Interviewer: The starting design is a 78-residue minibinder against a FIST domain-containing protein.

Target: MVGKAPELDFMVDYEIRSARRYQRFVSMVMVGNDSVDEKFQAIFPDVVRDSDECFCTDKGAFVLMGETDGTGALIAIDRYKKFFEGSVDLRFGVASFPFDGNTAEELISTALRRFGQARNGEIGTVVTTG

Starting design: MELLEAFKELFKKYYPDKEYLLDKFMDFLKHAIDHGKFDDYKWGDDDDDIKYIFFKFYMLFEKYYKNGKLDEYKKLVQ

The predicted pose of the binder on its target:
Amino acid sequence: MVGKAPELDFMVDYEIRSARRYQRFVSMVMVGNDSVDEKFQAIFPDVVRDSDECFCTDKGAFVLMGETDGTGALIAIDRYKKFFEGSVDLRFGVASFPFDGNTAEELISTALRRFGQARNGEIGTVVTTG
Amino acid sequence: MELLEAFKELFKKYYPDKEYLLDKFMDFLKHAIDHGKFDDYKWGDDDDDIKYIFFKFYMLFEKYYKNGKLDEYKKLVQ
């Protein structure tokens, strides 16, 4: 059960501080659907690369991707889509530091908002703008 | 401060509602340390570095605990 998660805010902030210092990128992906079930939550953390961090939520998961720009995030998303094809209907919201925000709050809220927009689209919709 | 004591204090601070898991968490951590999981980690003066690694490790523990796979982790940390 992942409700309020002090680790999420801290770890995203930590990655952004590192990325700002070394002029790197960070991406956040919100993945899921309104009907994401316990099977998805049990399996998805094993699908995420060891270098990425997965934070389970009631609607899916946030994925924190250090040293990863928006293009890199899309590559990872394609892998998630292929893994769950025909099994779980997924949508995605993406936010990348520094283009989409400069704080943990901005990145997290933007990824979540874009996920909300993606839910209005077809299965597999990825929202990276707005 | 030893890694064990640092992680124990952080666990108590951030997950007081999960005290019933502390012994399992510490056993999991001891196993990881004994098999070199943290041998390459550079311990700096920044408390945020220790806290970040603690949260990463706690989430790994939680993943294996929730899935009933703690014994599988012990096999993989070789």

How does it sit?

Designer: Mostly along its third helix. Binder D48, K51, Y52 and F55 cover a patch formed by target F10, M11 and Y14, while binder K56, M59 and K63 reach an acidic region that includes target E53 and D46. From a loop, binder Y15 hydrogen-bonds to target E7. These structures and all the binding changes are computed, not measured.

Interviewer: The first round is M59H with N67L. Binder M59 rests on target M11, E53 and F55, and binder N67 grazes target A42. Is this a favourable change?

Designer: It is predicted to be neutral, so the starting design remains the parent, the design each round builds on. H59 hydrogen-bonds to target E7 and E53 but leaves M11. L67 lies against target D46, which loses its salt bridge to binder K63. The gains and losses may cancel.

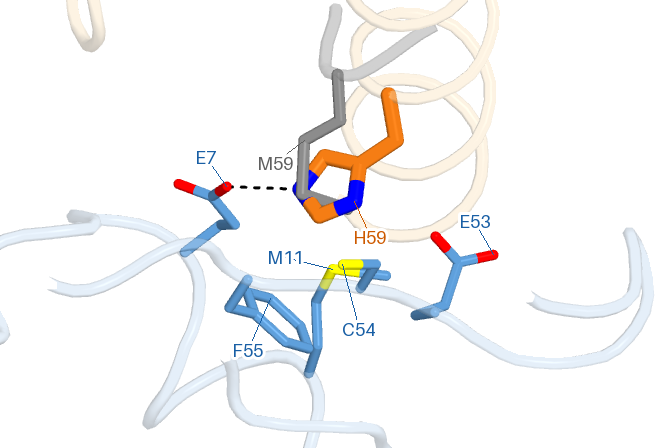
M59H, with the old side chain gray, the new one orange, and target E7, M11, E53, C54 and F55 blue. Only one of the repeated predictions is pictured each time, with dashes for its possible hydrogen bonds; the description keeps to bonds found in a majority of the models.

Interviewer: Should F55M with M59I be avoided? Binder F55 touches target E7, F10 and M11, one helical turn from binder M59.

Designer: Not necessarily; predicted binding is about the same, and the parent stays. Both new residues keep their predecessors' partners, suggesting that other hydrophobic side chains can cover this surface.

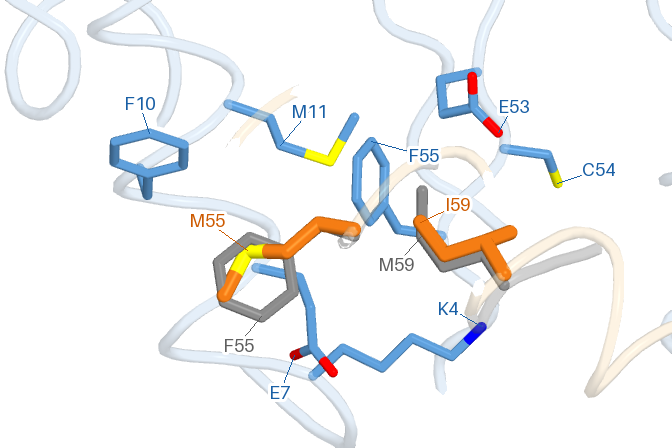
F55M and M59I beside target E7, F10, M11, E53 and F55.

Interviewer: Would D48F with F55I hurt? Besides binder F55, this replaces an aspartate that touches target F10 and Y14 and pairs with R17.

Designer: Yes, it's predicted to hurt badly. The binder can no longer be placed reliably. Losing the salt bridge could matter, as could the shorter, branched isoleucine, but their effects can't be separated.

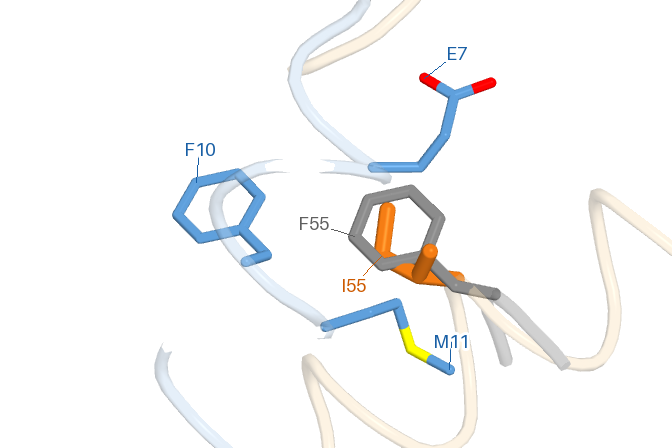
F55I beside target E7, F10 and M11.

Interviewer: Is M26E with L29A favourable? Both sit in the binder's second helix, with no lasting target contact.

Designer: Neither favourable nor harmful, by the prediction, and the pair isn't kept. The new residues don't engage the target either, which probably explains it, though binder K63 slips off target P45.

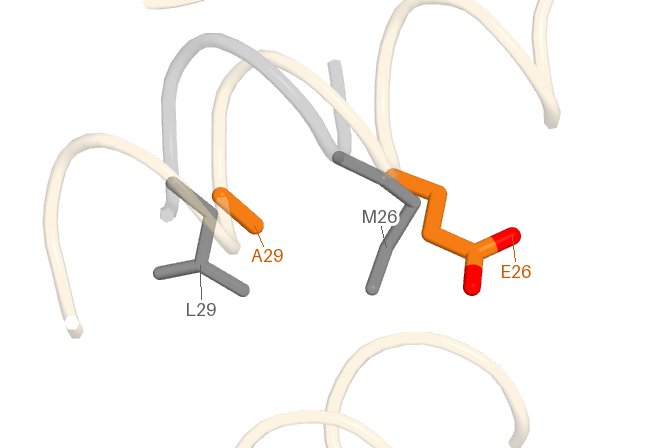
M26E and L29A, with no target residue close enough to draw.

Interviewer: Should D49H, K56A and K63A together be avoided? Binder D49 hydrogen-bonds to target Y14, and the lysines form salt bridges with target E53 and D46, respectively.

Designer: Yes, predicted binding drops sharply, and no dependable arrangement emerges. Replacing all these polar anchors at once probably leaves too little to orient the helix.

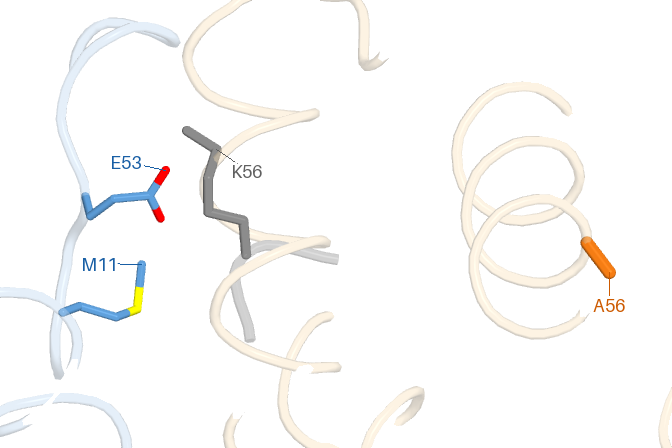
K56A laid onto the parent's pose, near target M11 and E53.

Interviewer: Would K51R with K63V hurt? Binder K51 lies on target F10, and binder K63 meets target P45 and D46.

Designer: Yes, it's predicted to hurt. R51 still touches target F10, but V63 loses the lysine's contacts. Although binder Y15 picks up target P6, binder E62 ends up near the like-charged target E7. That repulsion and the missing salt bridge are plausible causes.

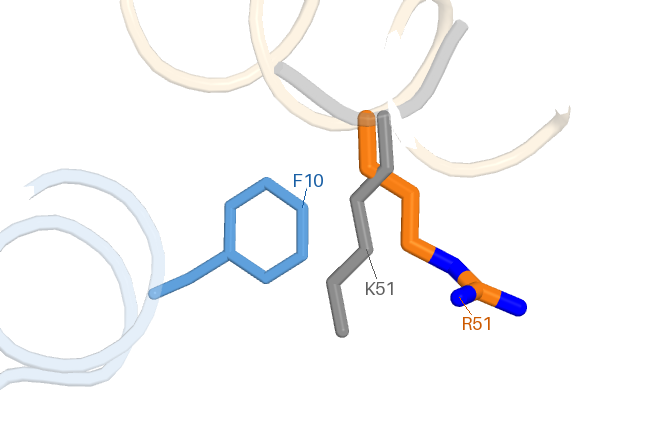
K51R beside target F10.

Interviewer: Is F55K with M59K favourable? Both original side chains lean on target M11, with acidic residues alongside.

Designer: No, it is predicted to be strongly unfavourable, and the binder's position becomes uncertain. Despite those acids, burying charge against target F10 and M11 is probably costly.

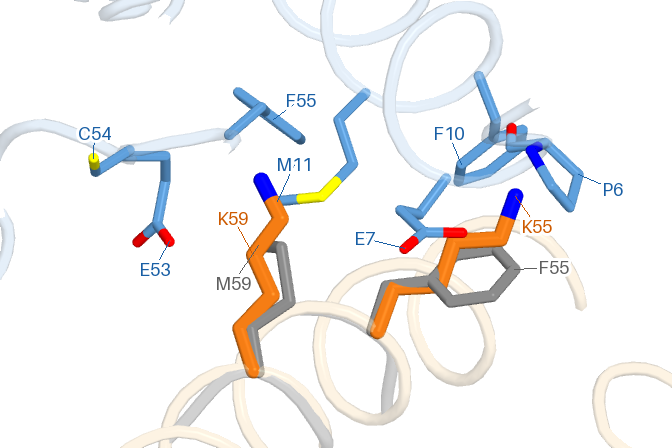
F55K and M59K laid onto the parent's pose, near target E7, F10, M11, E53 and F55.

Interviewer: Should M59R with N67K be avoided? Again, the methionine covers target M11, E53 and F55, and the asparagine only brushes target A42.

Designer: No, it boosts predicted binding, and this becomes the parent. R59 keeps the methionine's contacts, forms salt bridges with target E7 and E53, and hydrogen-bonds to the backbone of target C54. K67 pairs with target D46. Binder Y15 also gains target P6, while binder K63 leaves target P45. Arginine seems suited here because its long stem covers hydrophobic surface while its broad, charged tip spans the acids, though K67 may share the credit.

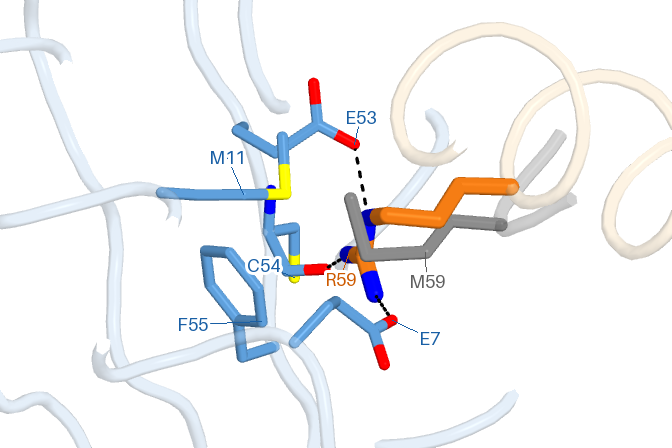
M59R among target E7, M11, E53, C54 and F55.

Interviewer: Would Y52F with K56G hurt? Binder Y52 rests on target F10, M11 and Y14 and hydrogen-bonds to E15. Binder K56 pairs with target E53.

Designer: Yes, a large loss is predicted, with no trustworthy placement. Phenylalanine lacks the hydroxyl for that hydrogen bond, while glycine removes the salt bridge and tends to loosen helices. Any of these could contribute.

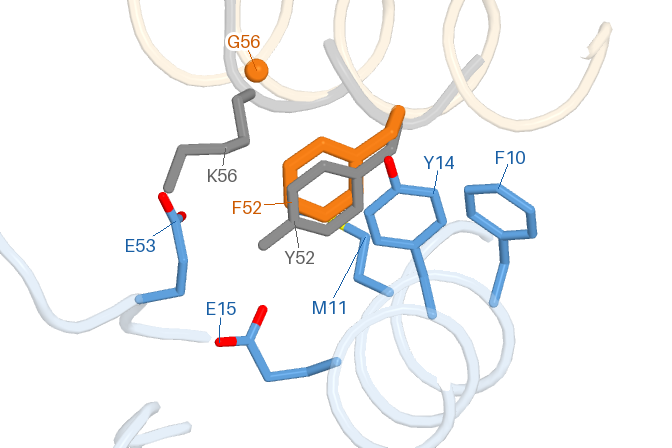
Y52F and K56G near target F10, M11, Y14, E15 and E53.

Interviewer: Is K51Q with R59D favourable? The lysine touches target F10, and the arginine links target E7 and E53.

Designer: No, predicted binding is far worse, and the contacts can't be read with confidence. Aspartate would put a negative charge between the target's glutamates, so repulsion is likely, although K51Q may add to the loss.

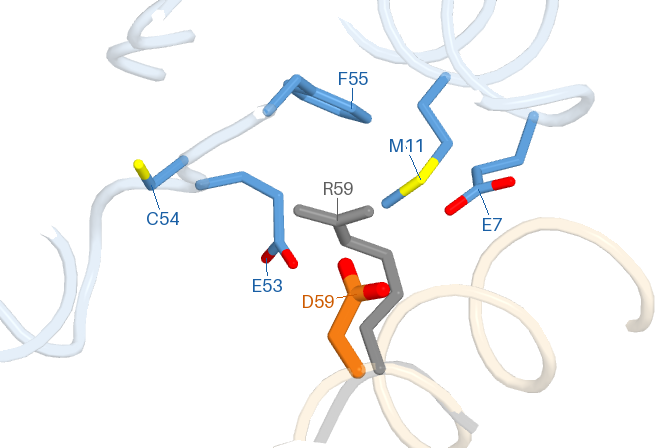
R59D laid onto the parent's pose, among target E7, M11, E53, C54 and F55.

Interviewer: Should Y15K with D48E be avoided? Binder Y15 meets target P6 and E7, and binder D48 meets target F10, Y14 and R17.

Designer: Not necessarily; it's modelled as neutral, and the parent stays. K15 trades the tyrosine's contacts for a salt bridge with target E7. E48 keeps target F10 and R17 but leaves Y14, and binder K63 gains a hydrogen bond to the backbone of target P45. Keeping the same charged partners may be enough.

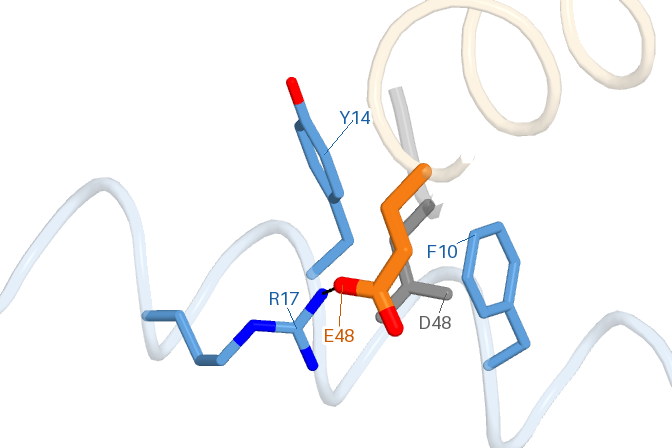
D48E beside target F10, Y14 and R17.

Interviewer: Would L22F, D45L and V77I hurt? Binder L22 is in the second helix and the others are in loops, none steadily touching the target.

Designer: No, they're predicted to help, actually, and all three carry forward. The new residues make no steady target contact either, so the contacts don't explain the gain.

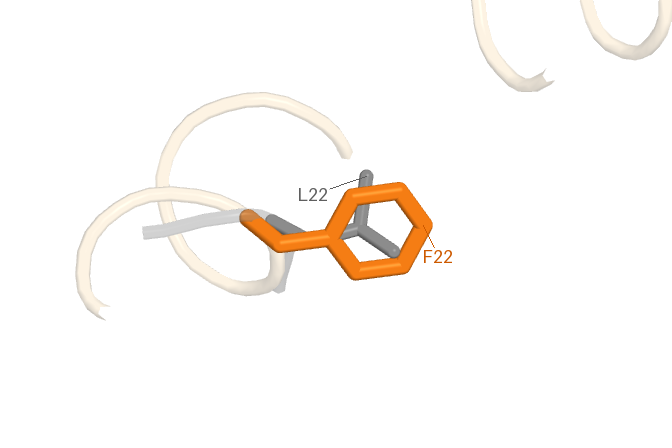
L22F, with no target residue close enough to draw.

Interviewer: Is K37V with R59N favourable? Binder K37 is in a loop off the interface, while binder R59 holds target E7, E53 and C54.

Designer: No, it is computed to be very unfavourable. V37 stays out of contact, and N59 manages only a hydrogen bond to target E53. Being short and uncharged, asparagine probably can't sustain the arginine's network.

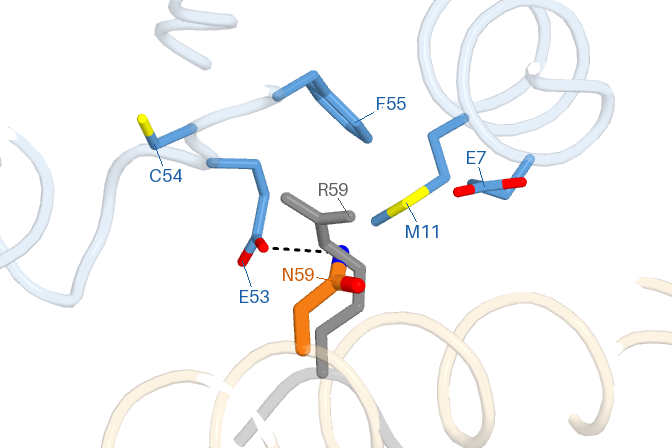
R59N among target E7, M11, E53, C54 and F55.

Interviewer: Should D48E, R59H and K67Y be avoided? The originals form salt bridges with target R17, the E7 and E53 pair, and D46, respectively.

Designer: Yes, predicted binding falls steeply. E48 keeps target R17 but leaves F10. H59 offers target E7 and E53 hydrogen bonds in place of salt bridges, and Y67 lies on target A42 and D46, bonding to the A42 backbone. Binder K63 and Y64 gain hydrogen bonds too, apparently without compensating. Since D48E was part of a neutral round, the lost positive charges are the likelier cause.

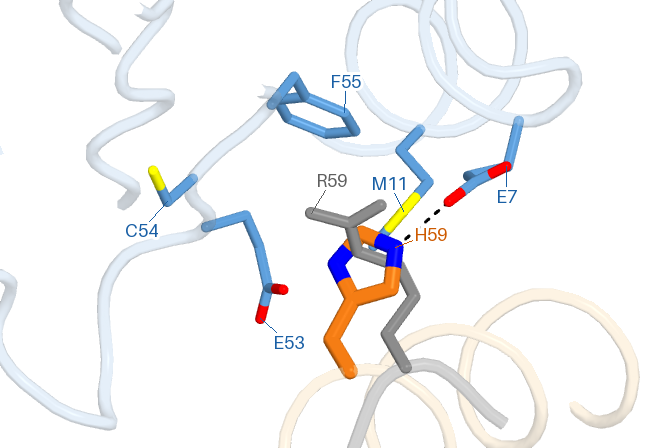
R59H among target E7, M11, E53, C54 and F55.

Interviewer: Would K51E, F55E and R59L hurt? Between them, the originals cover target F10, M11 and F55 and engage E7 and E53.

Designer: Yes, they're expected to hurt severely, and no clear bound position remains. Adding acids at a hydrophobic patch beside target E7, while removing the arginine, probably spoils both packing and charge pairing.

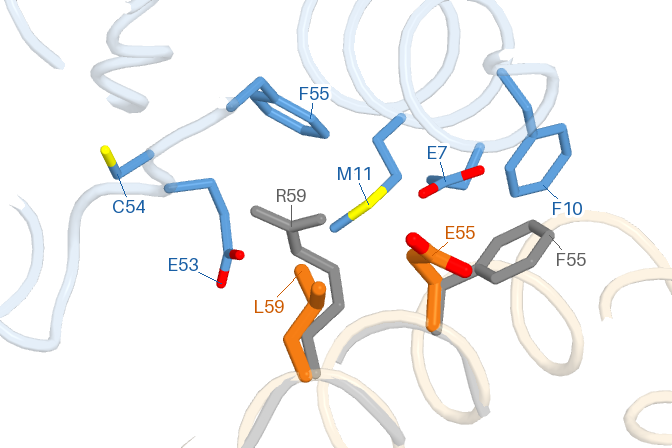
F55E and R59L laid onto the parent's pose, near target E7, F10, M11, E53 and F55.

Interviewer: Is L60K with D71E favourable? They sit in the binder's third and fourth helices, neither with a stable target contact.

Designer: Yes, it is predicted to be favourable, and this becomes the parent. Neither new residue engages the target. Extra positive charge near an acidic surface might help, but the contacts offer no explanation.

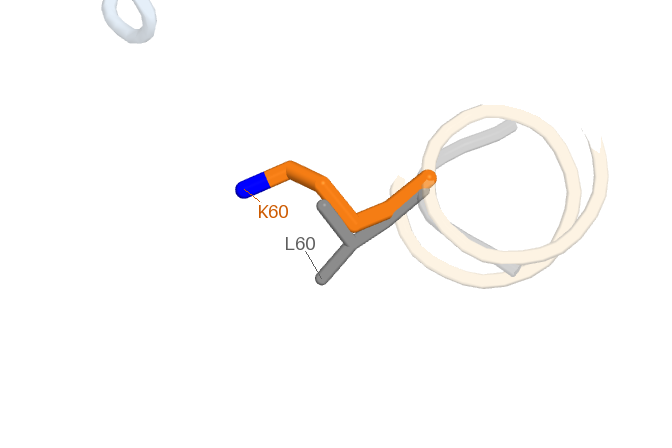
L60K, with no target residue close enough to draw.

Interviewer: Should I33L, D39A and R59N be avoided? Binder I33, in the second helix, and D39, in a loop, are off the interface. Binder R59 still spans target E7 and E53.

Designer: Yes, modelled binding drops a long way. L33 and A39 remain out of contact, N59 only skims the target, and binder K67 loses its salt bridge with target D46. R59N has now fared badly with different companions, which points to that substitution.

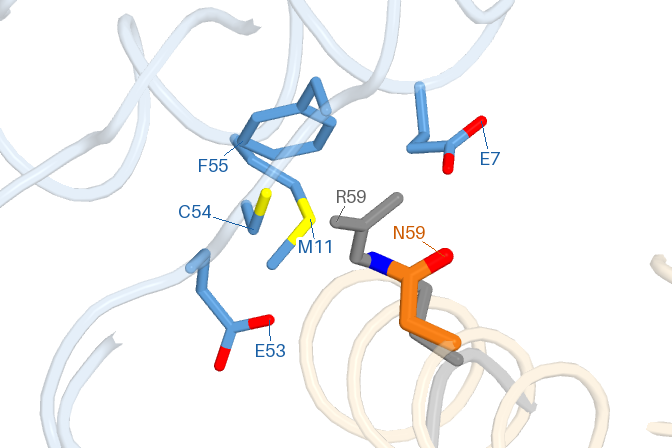
R59N beside target E7, M11, E53, C54 and F55.

Interviewer: Which design comes out best overall?

Designer: The one carrying L22F, D45L, M59R, L60K, N67K, D71E and V77I. It is predicted to bind far better than the start, with a confidently modelled interface.

Final design: MELLEAFKELFKKYYPDKEYLFDKFMDFLKHAIDHGKFDDYKWGLDDDDIKYIFFKFYRKFEKYYKKGKLEEYKKLIQ

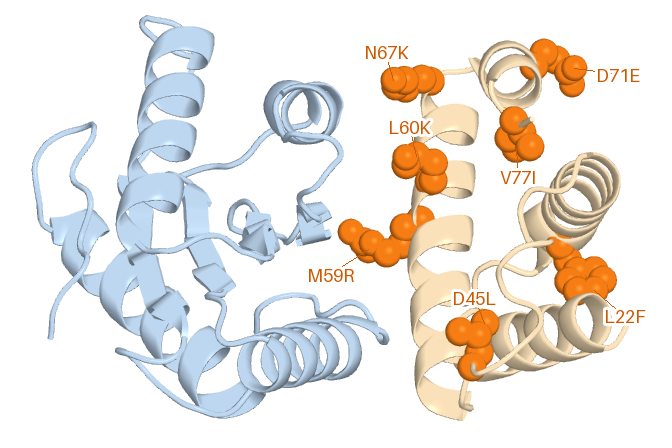
The final complex, with the target pale blue, the binder pale orange, and side chains that differ from the start as orange spheres.

Interviewer: So what does this target want from a binder?

Designer: The predictions favour a helix with a hydrophobic centre and matching charges around it. Binder Y52 and F55 cover target F10 and M11, with binder K51 alongside and the tyrosine's hydroxyl reaching target E15. Methionine also appears tolerated at 55. On one side, an acid at binder 48 pairs with target R17, and binder D49 bonds to target Y14. On the other, arginine is favoured at 59 to span target E7 and E53, while binder lysines 56, 63 and 67 pair with target E53, D50 and D46 in the final design. Either tyrosine or lysine at binder 15 can reach target E7.

The predictions disfavour combinations that put charge at binder 55, replace R59 with a shorter neutral or acidic residue, or strip the surrounding polar anchors. Substitutions off the interface can help, for unclear reasons. Because every round changes several residues, each preference at a single position remains an inference.